# Reading the interface between a minibinder and a MarR-type protein

The target was an HTH marR-type domain-containing protein from Pseudonocardia.

Target sequence: MIRRLHQLHDSIWEKELGGVFTPPQFGVLATLAARPGIHQQKLCSLVALDSSTGSDVVNRLIRAGLIRRRRDEHDRRRYLLELTAKGRASLTETAPSVVEVNARLTRALPESDRAALLAHIDRILSEEPGR

Starting minibinder sequence: SMSKKEQFKKLYKAGKKFYGKEFEELYKEARKKGKKKAVDDWLDKNNDYELGAVLTLAIDLEEKM

The predicted pose of the binder on its target:
Amino acid sequence: MIRRLHQLHDSIWEKELGGVFTPPQFGVLATLAARPGIHQQKLCSLVALDSSTGSDVVNRLIRAGLIRRRRDEHDRRRYLLELTAKGRASLTETAPSVVEVNARLTRALPESDRAALLAHIDRILSEEPGR
Amino acid sequence: SMSKKEQFKKLYKAGKKFYGKEFEELYKEARKKGKKKAVDDWLDKNNDYELGAVLTLAIDLEEKM
Repeated sequence: MIRRLHQLHDSIWEKELGGVFTPPQFGVLATLAARPGIHQQKLCSLVALDSSTGSDVVNRLIRAGLIRRRRDEHDRRRYLLELTAKGRASLTETAPSVVEVNARLTRALPESDRAALLAHIDRILSEEPGR
Repeated sequence: SMSKKEQFKKLYKAGKKFYGKEFEELYKEARKKGKKKAVDDWLDKNNDYELGAVLTLAIDLEEKM
């Protein structure tokens, strides 16, 4: 059931946002909107991307001018990430469509059942060992 | 493209439609105690960074209207 739900989500995402952002790309942008100026390692942990995949996503977003990277002045071995103005504008434009993906995925559920589903998912994700 | 007011309305409506009362309560809390503190406090206990982003973006748009 969980794999089929994931496949359904991918199908709805592709229909609504195909060619705009991938789910990992949106995850990076959304996380930086909520928590600007975090280290790249922390960002990858928050979006559940391994270091290699996370670096690829971050580098692609930098090349597109959507995020920028700078060295941490207090620890020059690490980088801080933040949205550019272009990144914030693109995220603001697309965020309602991402919410609509989730709404279409759960459209058969009354509001209370959807809220319970999200709470259960959050509880499951909270058991994930340290990132 | 859309004005900031139109973008705000679309984003708030989407957040309210999907998240319901939780979105509205968090939005009110964020306006009262500041978006950074409200979002950080909530994300320390929750994993839904999409809600955190929707909140932050909506408040940022409202402040620029």

All structures and binding outcomes described here were computed rather than measured.

## The face of helix 1

The predicted outcome for K17R, compared with the starting design, was a wash. The binder's Lys17 formed a salt bridge with target Glu100 and a backbone hydrogen bond to target Arg114. Arginine lost the hydrogen bond but kept the positive charge and the bridge. The starting sequence remained the working design.

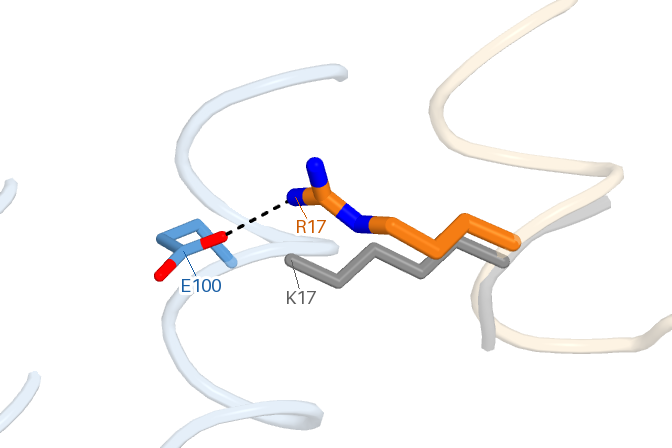
K17R beside target Glu100, with the old side chain in gray, the new one in orange and the target residue in blue. Each close-up shows one of several predicted models, with close polar atoms joined by dashes; some don't hold up in repeat predictions, and the text doesn't count them.

K10L seemed not to matter for predicted binding. Leucine rested against target Pro96 as lysine had, plausibly because both offer a stretch of hydrocarbon. The binder's Tyr49 also gained packing and a hydrogen bond with target Arg35, without evident benefit.

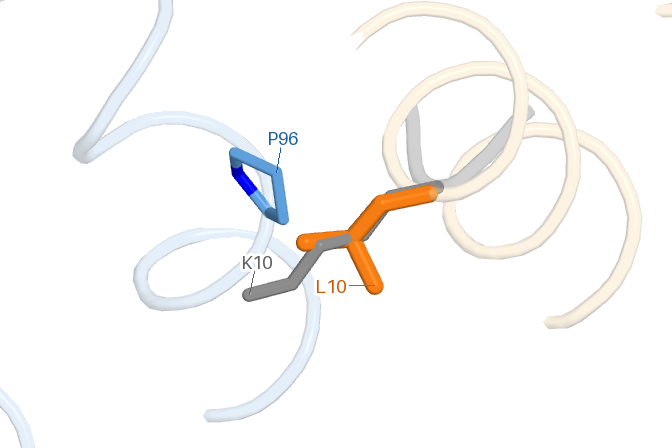
K10L beside target Pro96.

Versus the working design, F18Y was predicted to bind about equally well. Either ring lay against target Val99, Asn102, Ala103, Arg114 and Leu118, and the backbone hydrogen bond to Arg114 persisted. This broad patch apparently accommodated the extra hydroxyl without rewarding it.

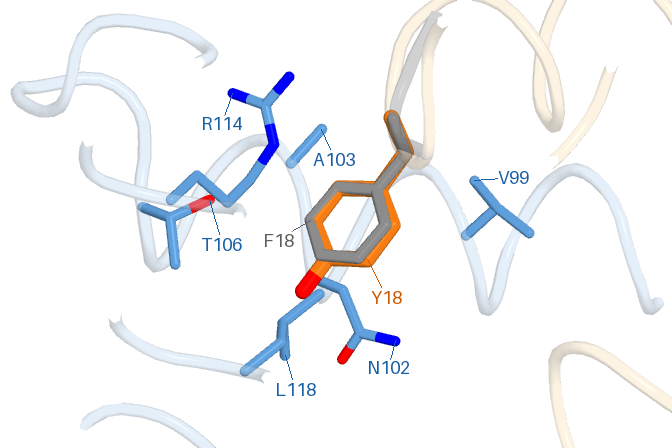
F18Y among target Val99, Asn102, Ala103, Thr106, Arg114 and Leu118.

With L11F, modelled binding appeared greatly diminished. The binder's Leu11 sat against target Ala95 and Pro96. Phenylalanine kept both and reached target Thr92, while the binder's Asp40 lost its backbone hydrogen bond to target Arg35. A rigid ring may have been too bulky here, shifting how the binder sat. Touching more residues need not mean fitting better.

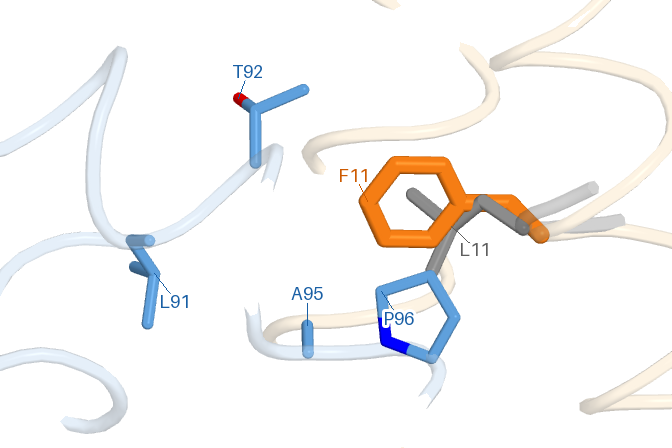
L11F with target Leu91, Thr92, Ala95 and Pro96.

## The edge of helix 4 and positions behind the interface

T56I was flagged as raising predicted affinity, and this variant became the working design. On helix 4, the binder's Thr56 had touched target Ala33, whereas isoleucine touched Ala34. A fully nonpolar side chain may suit these alanines better. The binder's Tyr49 also engaged target Arg35, but the same contacts had brought no gain with K10L.

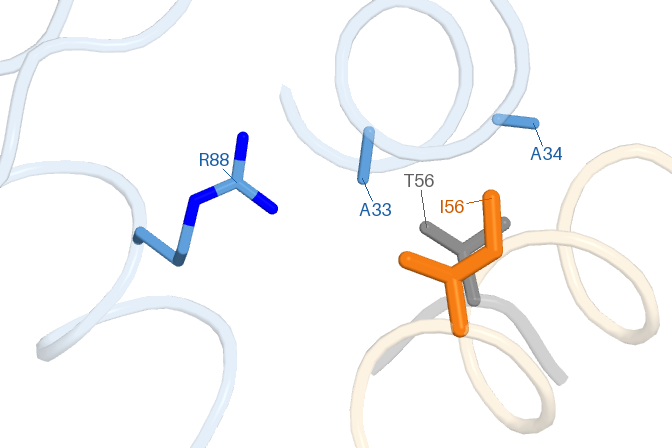
T56I near target Ala33, Ala34 and Arg88.

For K4P+G15A, the computed outcome was a gain, and both helix 1 substitutions were carried forward. The contacts did not explain it: position 4 had no lasting contact with the target, and position 15 only grazed target Val99, before and after. Alanine generally stabilizes a helix better than glycine, and proline can suit a helix's first turn, but neither substitution was tested alone.

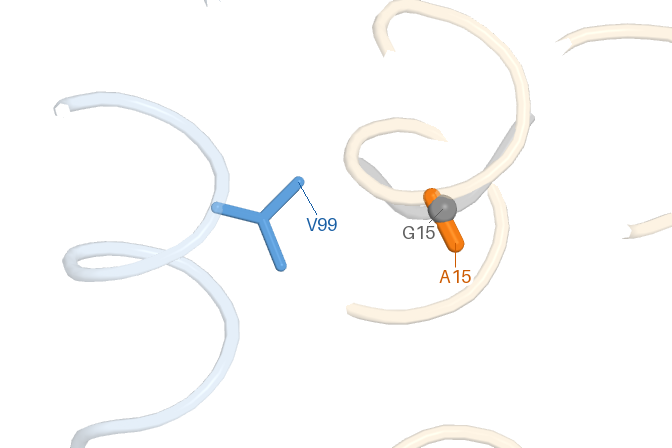
G15A beside target Val99.

W42Y seemed to help predicted binding and joined the working design. Neither tryptophan nor tyrosine at this helix 3 position made sustained contact with the target. An effect on the binder's own packing was possible, but the interface offered no explanation.

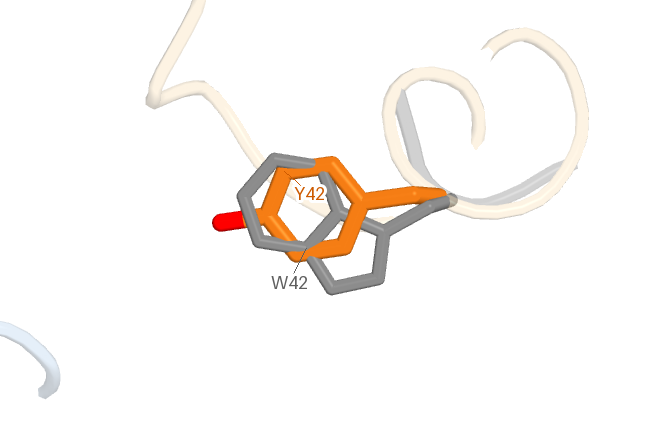
W42Y, with no target residue close enough to be drawn.

## Helix 1 and the adjoining loop

Against the working design, K10E was expected to be a comparable binder. Glutamate still leaned on target Pro96 despite the reversed charge. With lysine, leucine and glutamate all faring alike, charge seemed unimportant at this position.

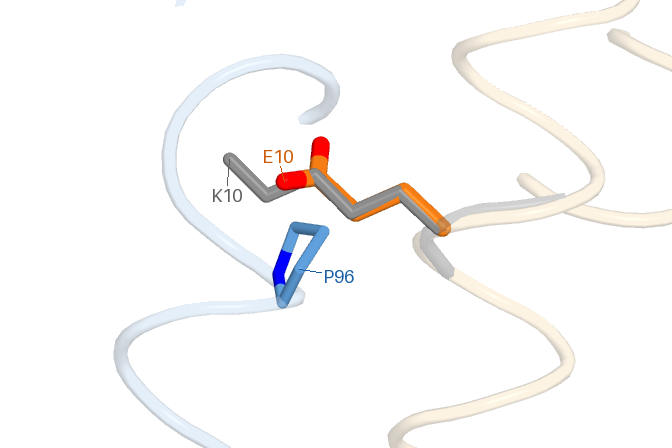
K10E beside target Pro96.

In the presence of G20N, computed binding appeared unaffected. The binder's Gly20, in the loop after helix 1, had only brushed target Glu111. Asparagine packed against it and formed a hydrogen bond, but the binder's Lys21 lost its backbone hydrogen bond to the same glutamate. One interaction may simply have replaced another.

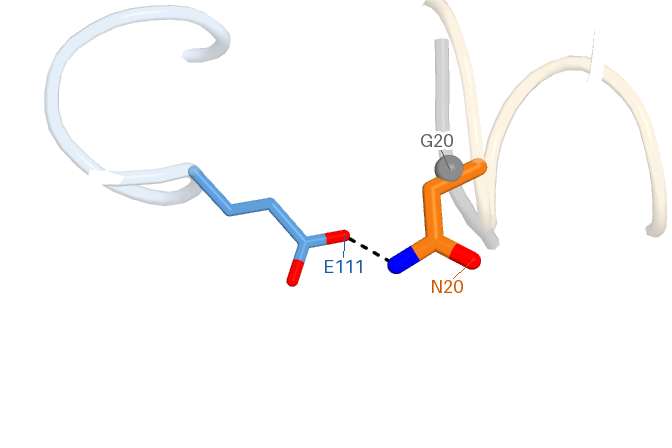
G20N beside target Glu111.

L11Y+A15F registered a large drop in predicted affinity. The binder's Tyr11 kept target Pro96, left Ala95 and hydrogen-bonded to the backbone of Thr92. Its Phe15 pressed on target Ala95 and Val99, where alanine had hardly reached the surface. Nearby, binder Ala14 lost target Val99, and binder Lys17 and Lys21 lost their links to target Glu100 and Glu111. Two large rings may have wedged helix 1 out of place, which would agree with L11F, although their separate effects were unknown.

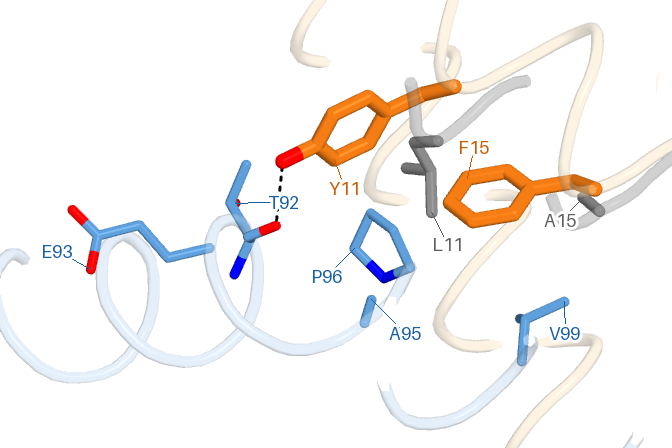
L11Y+A15F with target Thr92, Glu93, Ala95, Pro96 and Val99.

## Along helix 4

E50M came out even with the working design in predicted binding. The binder's Glu50 had lain against target Phe26, while methionine met target Val98 and Val99 instead. Exchanging one nonpolar contact surface for another may have left little net change.

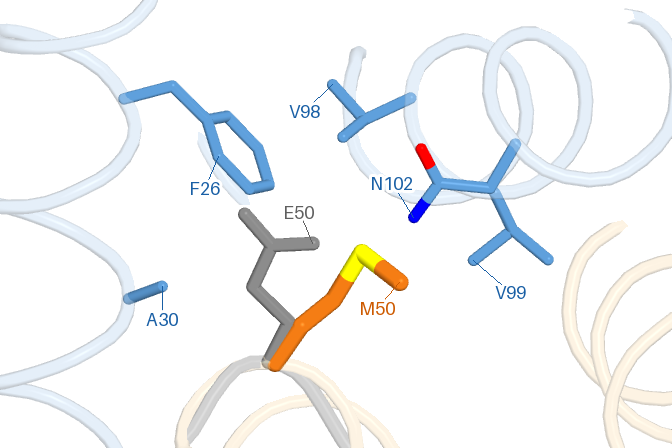
E50M among target Phe26, Ala30, Val98, Val99 and Asn102.

L55V seemed to make no difference to modelled binding. Neither side chain held a contact with the target, and the binder apparently tolerated the smaller hydrophobic residue.

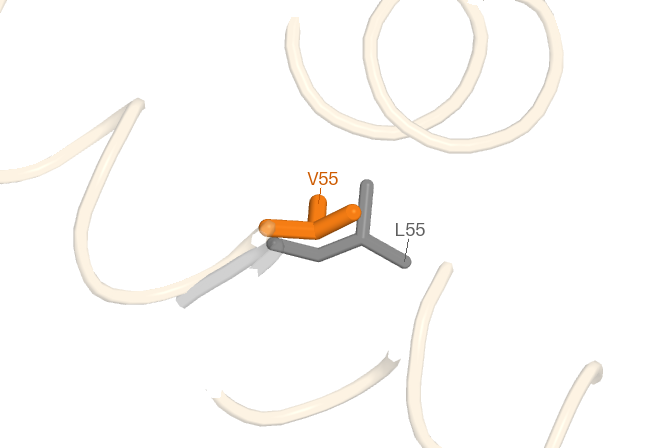
L55V, with no target residue near enough to be shown.

Versus the working design, I56Q+L57S was predicted to be a much weaker binder. The binder's Ile56 by now only skimmed target Ala33, Ala34 and Arg88, while its Leu57 packed against target Leu91 and Thr92. Glutamine hydrogen-bonded to the backbone of Ala33, and serine to Thr92, but the Leu91 contact vanished. Binder Ala14, Lys17 and Lys21 also lost contacts. New hydrogen bonds often repay lost hydrophobic packing poorly, because polar groups must first give up water. That may have happened here, though neither substitution could be blamed alone.

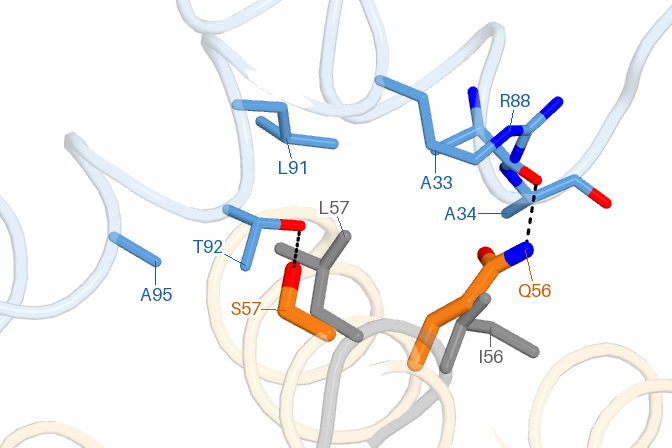
I56Q+L57S with target Ala33, Ala34, Arg88, Leu91, Thr92 and Ala95.

## The polar rim

With N47D, predicted binding appeared unchanged. In the loop before helix 4, the binder's Asn47 hydrogen-bonded to target Asp122 and Ser126 and touched Leu125 and Arg131. Aspartate retained a backbone hydrogen bond to Asp122 and formed a salt bridge with Arg131. The new charge pair may have offset the loss of the wider network.

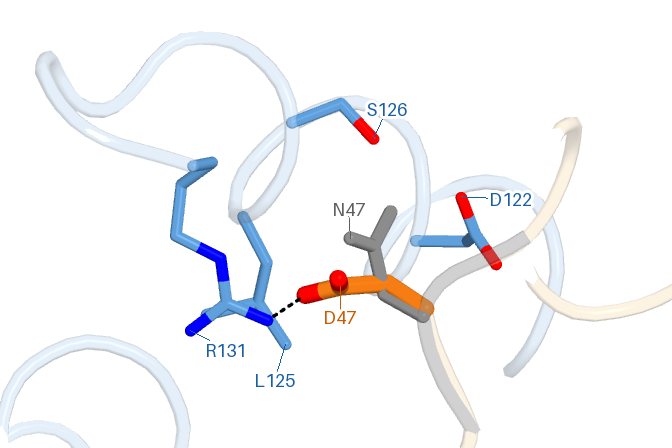
N47D with target Asp122, Leu125, Ser126 and Arg131.

Computed affinity stayed flat with D44Q. On helix 3, the binder's Asp44 had formed a salt bridge with target Arg35, whereas glutamine merely grazed target Arg131. The bridge from binder Asp40 to Arg35 disappeared too. These pairs seemed dispensable, perhaps because water competes well for charges at an interface's edge.

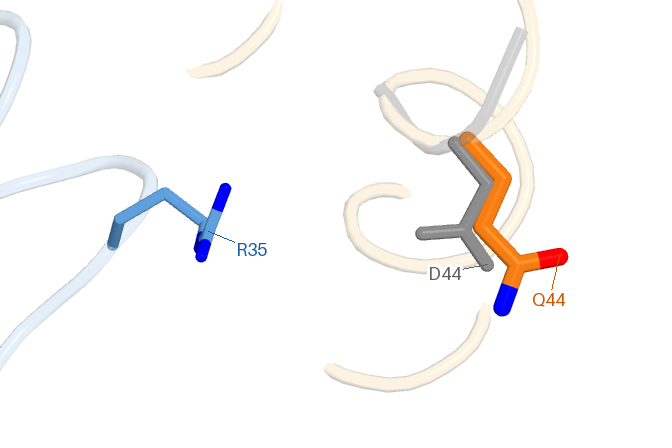
D44Q beside target Arg35.

The modelled outcome for K21R was neither a gain nor a loss. Both residues at this helix 2 position made a backbone hydrogen bond to target Glu111, a contact that need not depend on the side chain.

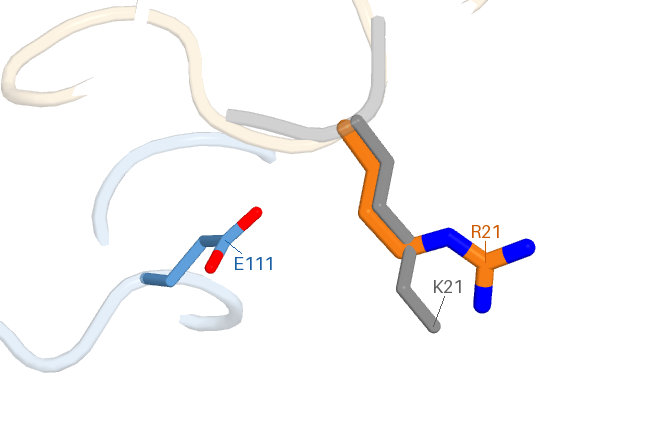
K21R beside target Glu111.

K17L seemed to have little bearing on predicted binding. Leucine gave up the salt bridge to target Glu100 but preserved the packing against target Ala103 and the backbone hydrogen bond to Arg114. The binder's Phe18 also reached target Thr106. Either the bridge contributed little or the added packing compensated.

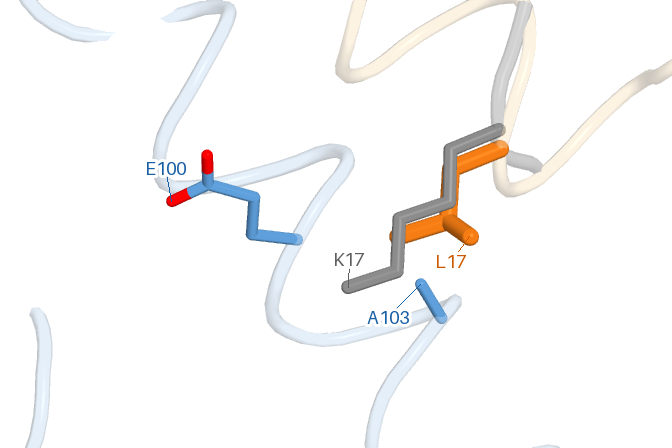
K17L with target Glu100 and Ala103.

Compared with the working design, D44I+N46I was expected to bind far more weakly. The binder's Ile44 made no lasting target contact, and both salt bridges to target Arg35 were lost. In the loop, binder Asn46 had lightly touched target Asp122 and Arg131, while isoleucine packed against Asp122. Binder Tyr49 also lost contact with target Thr31. Since D44Q had shed the same bridges harmlessly, their loss was an unlikely explanation by itself. A nonpolar group against a carboxylate, or a distorted loop, may have mattered, but the two substitutions were not separated.

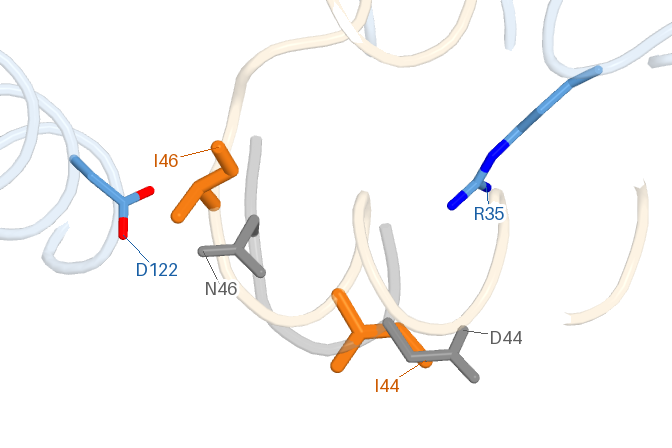
D44I+N46I with target Arg35 and Asp122.

## The whole interface

The best design overall carried K4P+G15A+W42Y+T56I. It was predicted to bind far better than the starting design, with a confidently modelled interface.

Final sequence: SMSPKEQFKKLYKAAKKFYGKEFEELYKEARKKGKKKAVDDYLDKNNDYELGAVLILAIDLEEKM

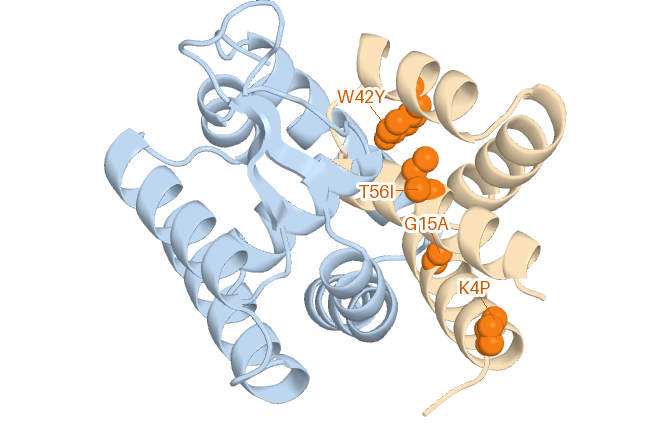
The final complex, with the target in pale blue, the binder in pale orange and the side chains that differ from the start as orange spheres.

The predictions favored closely fitted nonpolar side chains on helices 1 and 4. Binder Leu11 and Ala14 covered the target's Ala95, Pro96 and Val99, an aromatic ring at binder position 18 spanned the patch from target Val99 to Leu118, and binder Leu57 met target Leu91 and Thr92. Isoleucine was preferred to threonine at binder position 56. Behind the interface, the binder's Tyr42 and its pairing of Pro4 with Ala15 were favored for reasons the contacts did not reveal.

At the rim, the predictions allowed more freedom: binder positions 10, 17, 20, 21, 44, 47 and 50 each accepted single substitutions, though none brought a gain. They argued against an aromatic ring at position 11, alone or with another at 15, against polar residues at 56 and 57 together, and against isoleucines at both 44 and 46.